A phenylalanine sits near the start of a helix in our target, the coenzyme Q-binding protein COQ10 START domain-containing protein from Bacteroidota. Together with a second phenylalanine in the adjoining loop, it offers a binder a greasy patch beside strands that carry positive charges.

The target sequence: MPVFETSQLIRTDMITCWNFFSDPANLSGITPPDMNFTVRFPEPLPLMHQGLIIRYKVSPLLKIPVNWVTEITHVRKYKYFVDIQIKGPFRRWHHQHLFREVPQGIEMQDIVSFELPFGKFGEMAALWLVNKRVQHIFNYRRAIIEQRFGKE

The starting design, a 90-residue minibinder: SRLKKILKALKKQRKKFDKLLKIFDKLAKKVIKANPGDPKLKDAILSARKRMVARFEKAVDEKDVDDAENTVFLAVIAILQLKYVLEESQ

Predicted starting complex, target first:
Amino acid sequence: MPVFETSQLIRTDMITCWNFFSDPANLSGITPPDMNFTVRFPEPLPLMHQGLIIRYKVSPLLKIPVNWVTEITHVRKYKYFVDIQIKGPFRRWHHQHLFREVPQGIEMQDIVSFELPFGKFGEMAALWLVNKRVQHIFNYRRAIIEQRFGKE
Amino acid sequence: SRLKKILKALKKQRKKFDKLLKIFDKLAKKVIKANPGDPKLKDAILSARKRMVARFEKAVDEKDVDDAENTVFLAVIAILQLKYVLEESQ
Repeated sequence: MPVFETSQLIRTDMITCWNFFSDPANLSGITPPDMNFTVRFPEPLPLMHQGLIIRYKVSPLLKIPVNWVTEITHVRKYKYFVDIQIKGPFRRWHHQHLFREVPQGIEMQDIVSFELPFGKFGEMAALWLVNKRVQHIFNYRRAIIEQRFGKE
Repeated sequence: SRLKKILKALKKQRKKFDKLLKIFDKLAKKVIKANPGDPKLKDAILSARKRMVARFEKAVDEKDVDDAENTVFLAVIAILQLKYVLEESQ
């Protein structure tokens, strides 16, 4: 049940696109600087593979630190990869990174499904704030992608 | 020592959490008062409070500084959601 979805046309070839987004070393560069993203372990990060666990700290809102552990659960080279939260603030976090070749380049789609651990309160109060912060991350990412690969 | 640093960090997080919980309670009262015909909203707010407190106490019991910090973050999120709901109730 997706909560947030975005896509962006990237004017490059699949190999270049995949190598950039599948390399965990690039995570900090596509994360807004005001979020203070720091990989905790492993350091240095190995190349992405099924079963890779990434531990990091990030301040997504009001400089309040969040400690997150994610696992890459699925990798199909040049098609998609999926990460989930193993430990962190959410009850559930599932992020699909989808890559599709189109005539103009690569369409990269992100589908983020999440649930707050508030029970019905999280559902009734709308997830507007979390969606807004996720949108901020992807707006920044979109700008960095345009800087590296050119405008859509 | 490592234990001494952990206990100090947990004390810091408890001070933050207790302060945020007081703010949550004040806003929760306002939201509930503004929506007197909505018992499901009241139950949801009270259940969220119970879950946050239980999670924080579990983090303290397990000396899990990371989850204590994550629970402080969740308390801020819950406060901001209450502010949003209150604004929508006006």

Those two rings are the target's F121 and F118, and the binder faces them with its second and third helices. Each variant below is built on the running best and compared with it. All structures and binding effects here come from computation, and none has been measured.

The first variant combines R51→T, D66→T and L82→Y. In the starting design, R51 on helix 2 lies against target F118. On helix 3, D66 forms a salt bridge with target R40 and a backbone hydrogen bond with target N67, while L82 meets target F121. The trio is predicted to weaken binding. T66 rests against target N67 and K87 without the salt bridge, and T51 and Y82 only graze the target. Any of these losses could contribute.

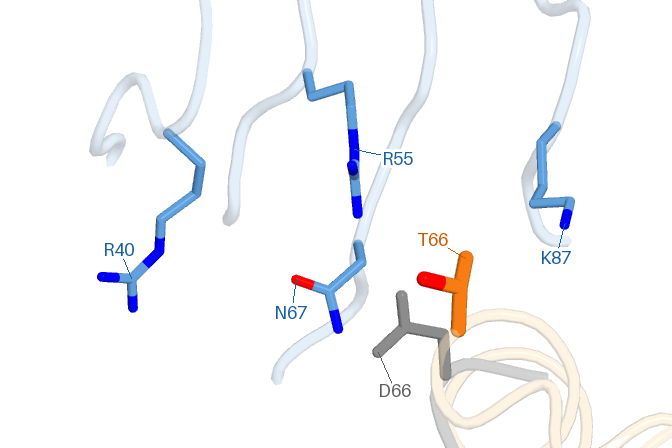
Binder D66→T near target R40, R55, N67 and K87, with the old side chain in gray, the new one in orange and target residues in blue. The close-ups each come from a single predicted structure, whose polar contacts are dashed; only those that persist from model to model count as bonds in the text.

Next comes E69→R alone, on helix 3, where the glutamate pairs with target K57 and hydrogen-bonds to target N67. The calculation strongly disfavors it. No reliable binding arrangement emerges, but a likely cause is the charge reversal, which would put a positive side chain beside a lysine.

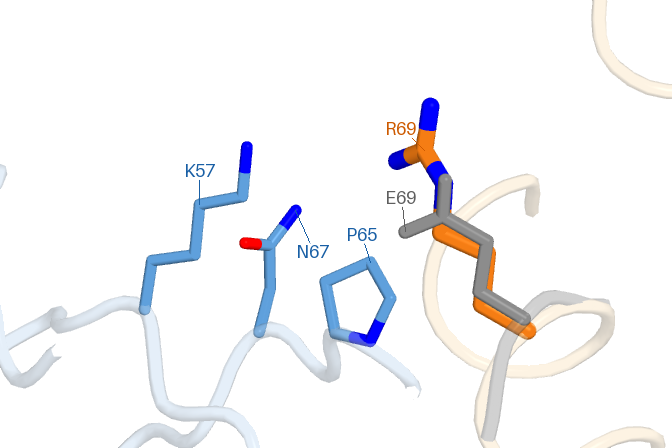
Binder E69→R with target K57, P65 and N67.

D66→T now appears by itself, replacing the aspartate that engages target R40 and N67. Affinity is expected to fall sharply. The binder cannot be placed with confidence, which suggests that the acid's attraction to target R40 matters. The contacts do not explain why the same replacement costs less in the first variant.

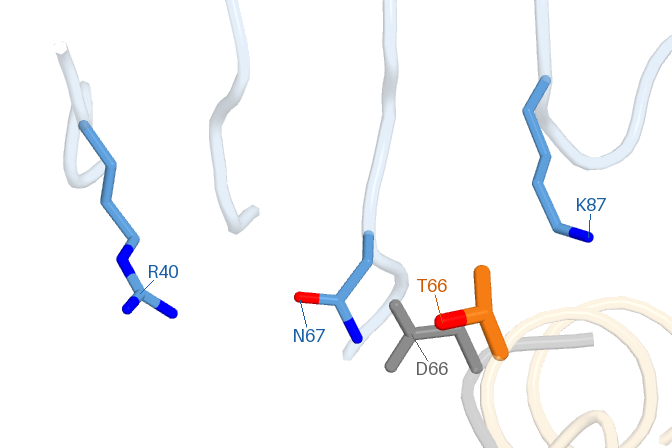
Binder D66→T with target R40, N67 and K87.

M52→G, L74→F and A78→S change residues that all touch target F118, with L74 also reaching target P89 and P117. This set is predicted to weaken binding greatly, and it yields no dependable complex. Glycine removes a side chain and tends to loosen helices, phenylalanine adds bulk, and serine brings polarity to an oily spot, so there are several suspects.

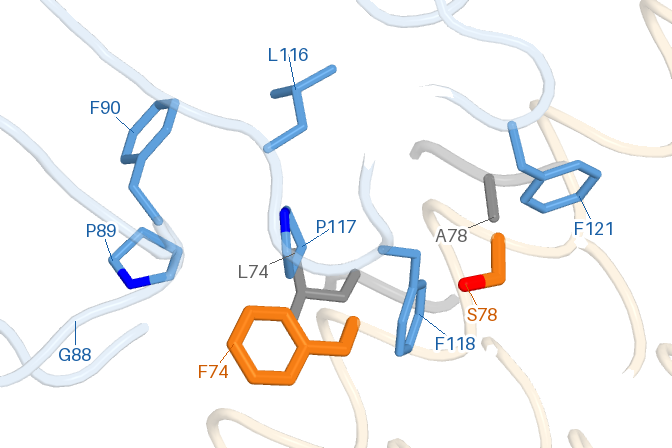
Binder L74→F and A78→S among target P89, P117, F118 and F121.

Another variant pairs A34→K, on helix 1 and without lasting target contact, with A44→F, on helix 2 against target K120 and F121. The pair is expected to reduce affinity. K34 stays out of contact, and F44 meets only target F121. Elsewhere, binder R51 loses target F118 and binder Q81 loses target A125, so the large ring may be nudging the helices out of position.

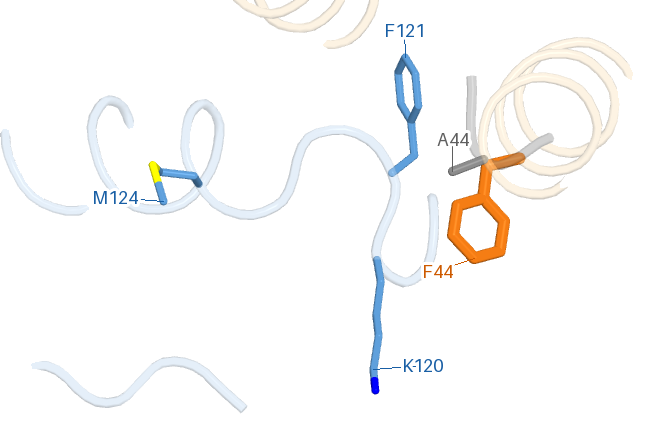
Binder A44→F beside target K120, F121 and M124.

L82→A trims the helix 3 leucine that leans on target F121. It is predicted to strengthen binding by a wide margin, and this variant becomes the running best. The alanine only brushes that ring, while binder F73 picks up target L61. Perhaps, with these particular neighbors, a smaller side chain lets the helix settle better, though the contacts hardly account for so large a gain.

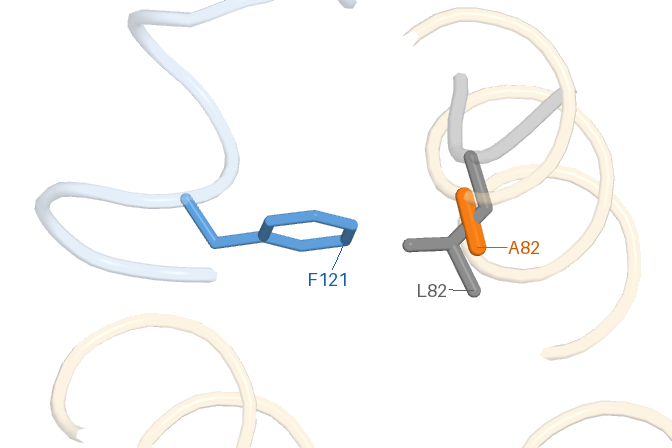
Binder L82→A next to target F121.

With A82 in place, the next replacements are F24→T, A44→E and D66→N. Both F24, on helix 1, and A44 now touch target F121, and D66 still pairs with target R40. The combination is heavily disfavored by the calculation. N66 keeps the backbone hydrogen bond to target N67 but loses the salt bridge, T24 drops out of contact, and E44 makes only a glancing one. Asparagine is nearly aspartate's shape without its charge, which again hints that the acid matters, although the other replacements may share the blame.

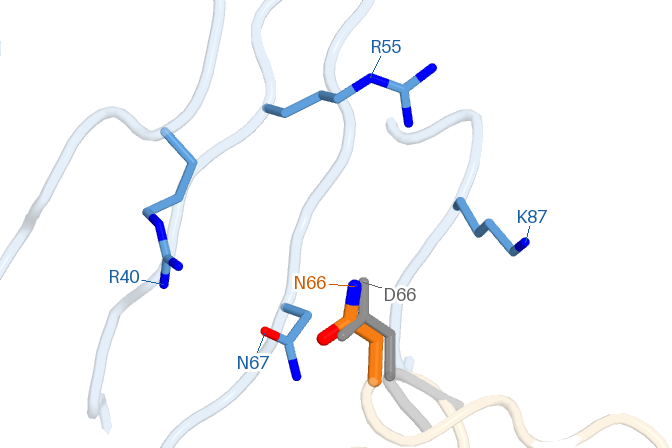
Binder D66→N with target R40, R55, N67 and K87.

N70→Q, A78→I and V85→W all fall on helix 3. N70 hydrogen-bonds to the backbone of target N67 and touches target P89, while A78 and V85 skim target F121. A large drop in affinity is expected, and there is no trustworthy structure to inspect. The longer amide might miss its backbone partner, or the bulkier side chains might crowd the target's ring.

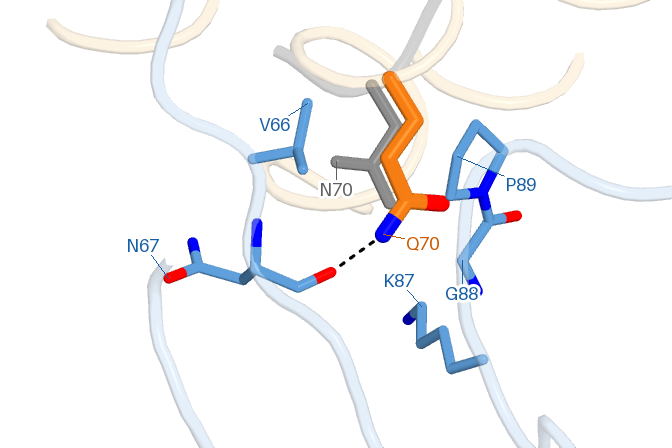
Binder N70→Q with target V66, N67, K87, G88 and P89.

A44→W, E69→Y and L74→I spread across the site: A44 meets target F121, E69 holds target K57 and N67, and L74 nestles among target P89, P117 and F118. Binding is predicted to be much weaker. W44 gains a hydrogen bond to the backbone of target F118, and I74 keeps the leucine's partners, but Y69 lies against target P65 and N67 with no salt bridge. That loss is a plausible cause, in keeping with E69→R.

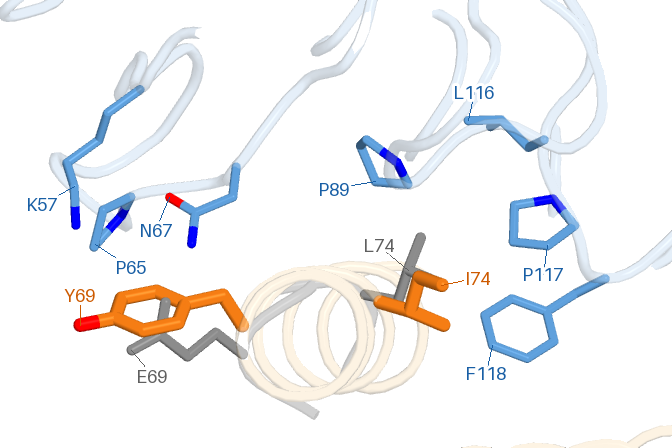
Binder L74→I and E69→Y with target K57, P65, N67, P89, P117 and F118.

Then come L41→F, N70→R and Y84→R. L41, on helix 2, has no consistent partner, N70 bonds to the backbone of target N67, and Y84, on helix 3, touches target A125. The calculation disfavors this variant. It does add contacts: F41 reaches target M124, R84 reaches target W128, and R70 keeps its hydrogen bond while stretching along target K87 to P89. However, binder D64 and E69 lose their salt bridges to target K87 and K57, which may outweigh the extra packing.

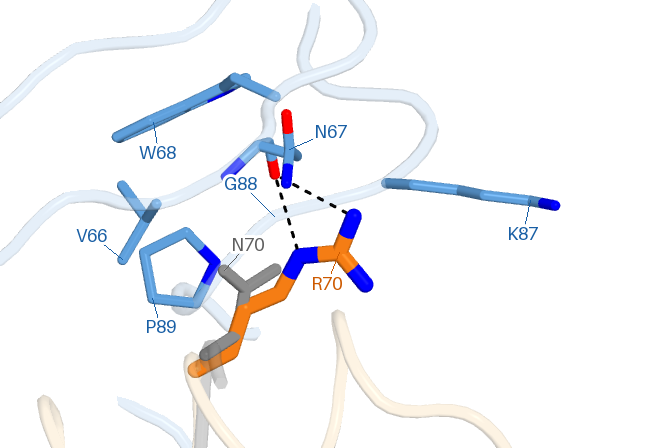
Binder N70→R with target V66, N67, K87, G88 and P89.

F73→Y and Q81→Y put two tyrosines on helix 3. F73 sits among target P60, L61, I64, V66 and P89, while Q81 hydrogen-bonds to the backbone of target F121 and touches target G122 and A126. Predicted binding is essentially unchanged, and neither replacement is kept. Y73 has the same neighbors as before, and Y81 bonds to the backbone of target M124 instead and reaches target W128. It looks like an even trade, though opposing effects could be canceling.

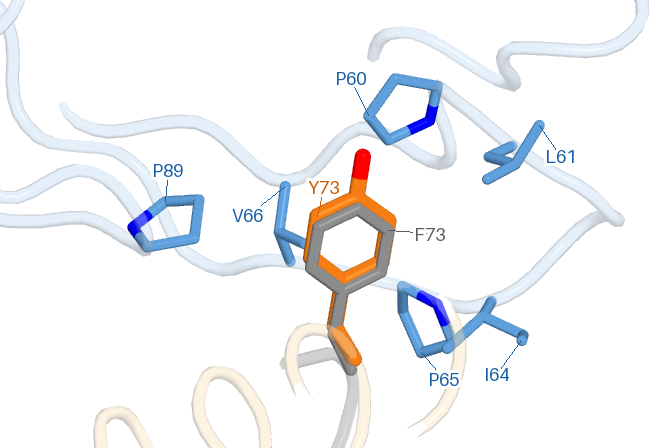
Binder F73→Y among target P60, L61, I64, V66 and P89.

The next variant carries L74→S, A78→E and Q81→W. The leucine contacts target P89, P117 and F118, the alanine grazes target F121, and the glutamine bonds to that residue's backbone. Together they are expected to reduce affinity severely, leaving the binder's placement uncertain. A small polar group and an acid probably suit this hydrophobic patch poorly, since burying them means giving up water with little in return.

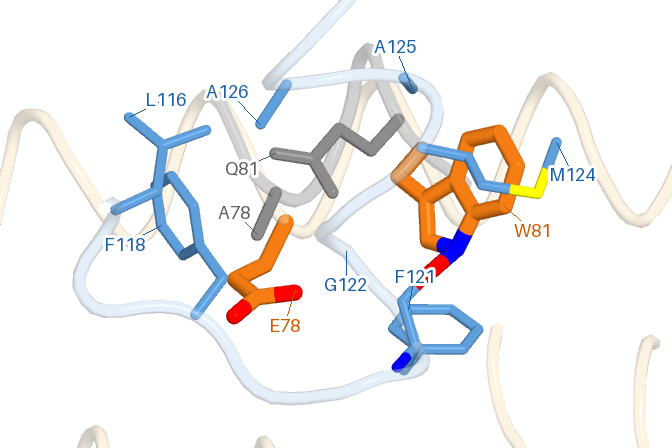
Binder Q81→W and A78→E near target F118, F121, G122, M124 and A125.

S47→D changes a helix 2 serine with no regular target contact, and Y84→H changes the tyrosine resting on target A125. The calculation favors the pair, and both join the running best. H84 lies against target W128, D47 just reaches target F118 and G119, and binder Q81 gives up its hydrogen bond. Contact between the histidine and tryptophan rings is an appealing explanation, but neither replacement is tested alone.

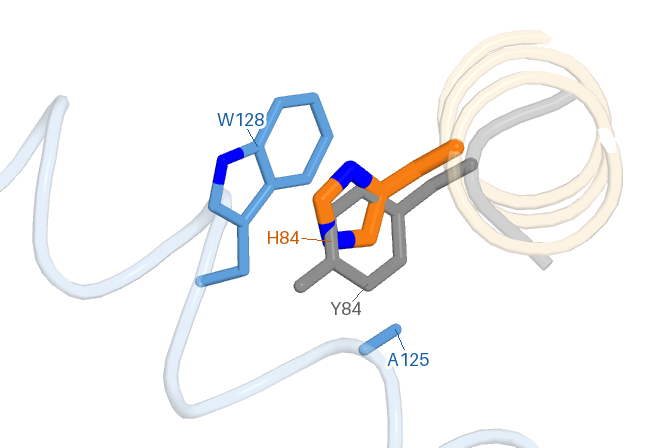
Binder Y84→H with target A125 and W128.

On that new background, I45→V shortens a helix 2 residue touching target F121, and L74→F enlarges the one amid target P89, P117 and F118. This is predicted to weaken binding substantially. Both new side chains keep the old partners, so the contacts offer no explanation. L74→F also belongs to an earlier strongly disfavored variant, which hints at a poor fit for the ring.

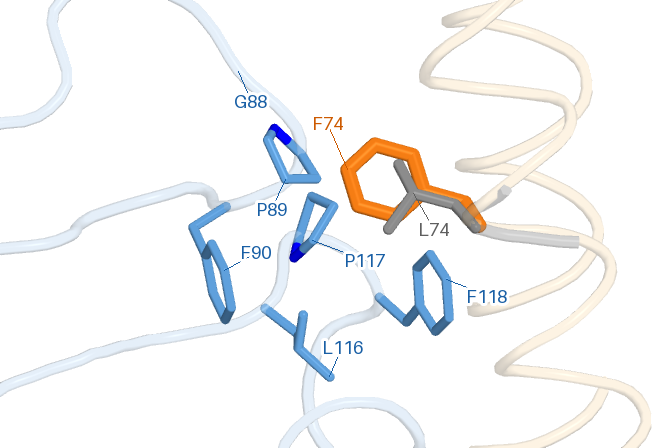
Binder L74→F among target P89, L116, P117 and F118.

Q81→H is a single replacement of the glutamine that now rests against target F121 and A125. Expected affinity stays about level, so the running best keeps Q81. The histidine retains those partners and adds target M124, which binder L41 ceases to touch. As the tyrosine variant suggests too, this position seems to have some latitude.

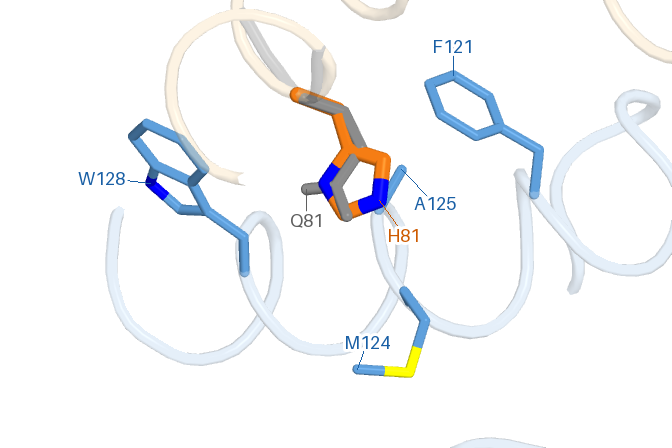
Binder Q81→H with target F121, M124, A125 and W128.

A44→E and L74→V revisit the alanine beside target K120 and F121 and the leucine beside target P89, P117 and F118. Weaker binding is predicted. Both positions keep their neighbors, so the cause is not obvious. Valine is shorter than leucine and less comfortable in a helix, and glutamate may be a poor companion for the target's ring even with a lysine nearby.

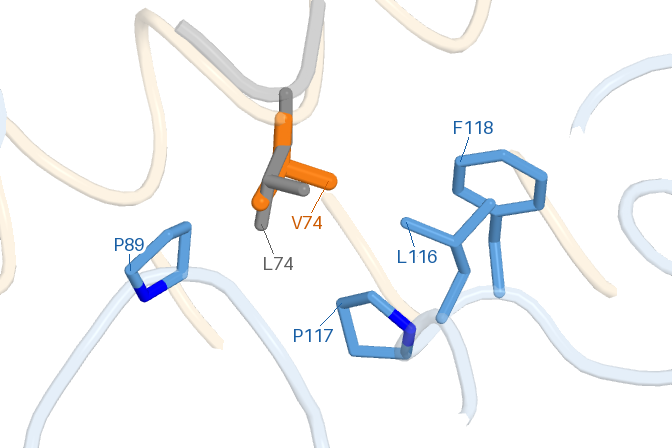
Binder L74→V with target P89, L116, P117 and F118.

K40→E, A78→M and A82→L come together, the third restoring the starting leucine. K40, on helix 2, has no stable target contact, A78 touches target F118, and A82 brushes target F121. The set is expected to enhance affinity and becomes the running best. M78 spans target F118, F121 and G122, L82 meets target F121 again, and E40 stays off the interface. Flexible methionine may fill the space between the target's rings and change how the leucine fits. Alternatively, the leucine may still carry a cost that the other replacements outweigh.

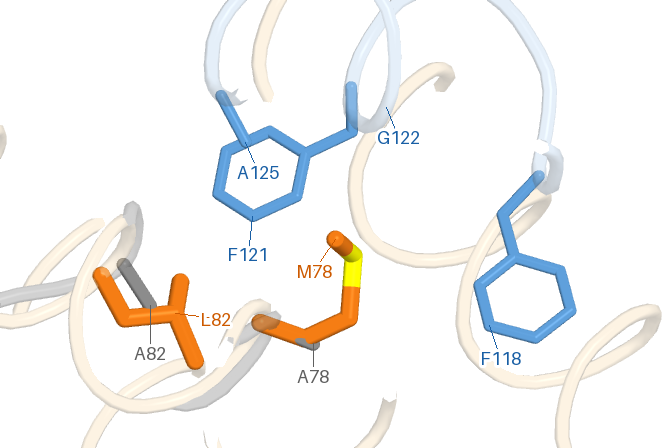
Binder A78→M and A82→L with target F118, F121, G122 and A125.

That variant is the best overall, and it is predicted to bind far more strongly than the start. Its net replacements are K40→E, S47→D, A78→M and Y84→H.

The final sequence: SRLKKILKALKKQRKKFDKLLKIFDKLAKKVIKANPGDPELKDAILDARKRMVARFEKAVDEKDVDDAENTVFLAVIMILQLKHVLEESQ

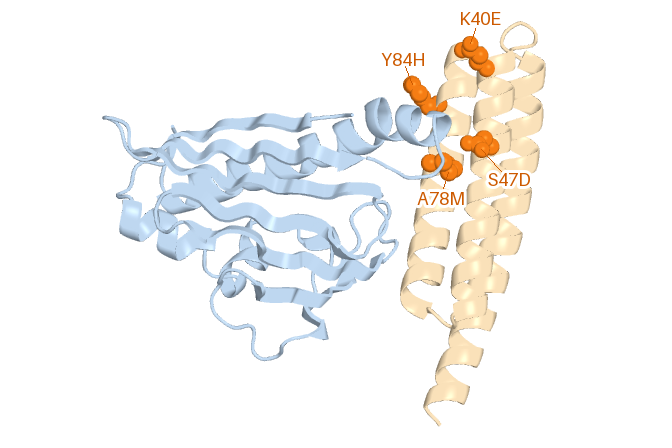
The whole final complex, with the target in pale blue, the binder in pale orange and side chains that differ from the start as orange spheres.

So what does this target want? The predictions favor acids facing its positive strands: binder D64 opposite target K87, D66 opposite target R40 and R55, and E69 opposite target K57. The evidence is firmest at binder positions 66 and 69, where single replacements are very costly. Nearby, binder N70 and R55 supply hydrogen bonds to the target's backbone.

Across the hydrophobic surface, the predictions favor an aromatic ring at binder position 73 and leucine at 74. Every variant that replaces this leucine fares worse, though always alongside other changes. Around target F118 and F121, the favored binder combines small alanines at 44 and 48 with larger nonpolar side chains at 41, 45, 52 and 78, while its H84 meets target W128. Binder position 81 accepts glutamine or histidine. Positions 78 and 82 are best considered together, since alanine beats leucine at 82 when 78 is alanine, yet the best design pairs that leucine with methionine.

The calculations argue against removing or reversing the interface acids and, more tentatively, against polar side chains at binder positions 74 and 78 or bulky or acidic ones at 44. They also give little reason to add bulk merely to touch more of the target, especially at the price of a salt bridge.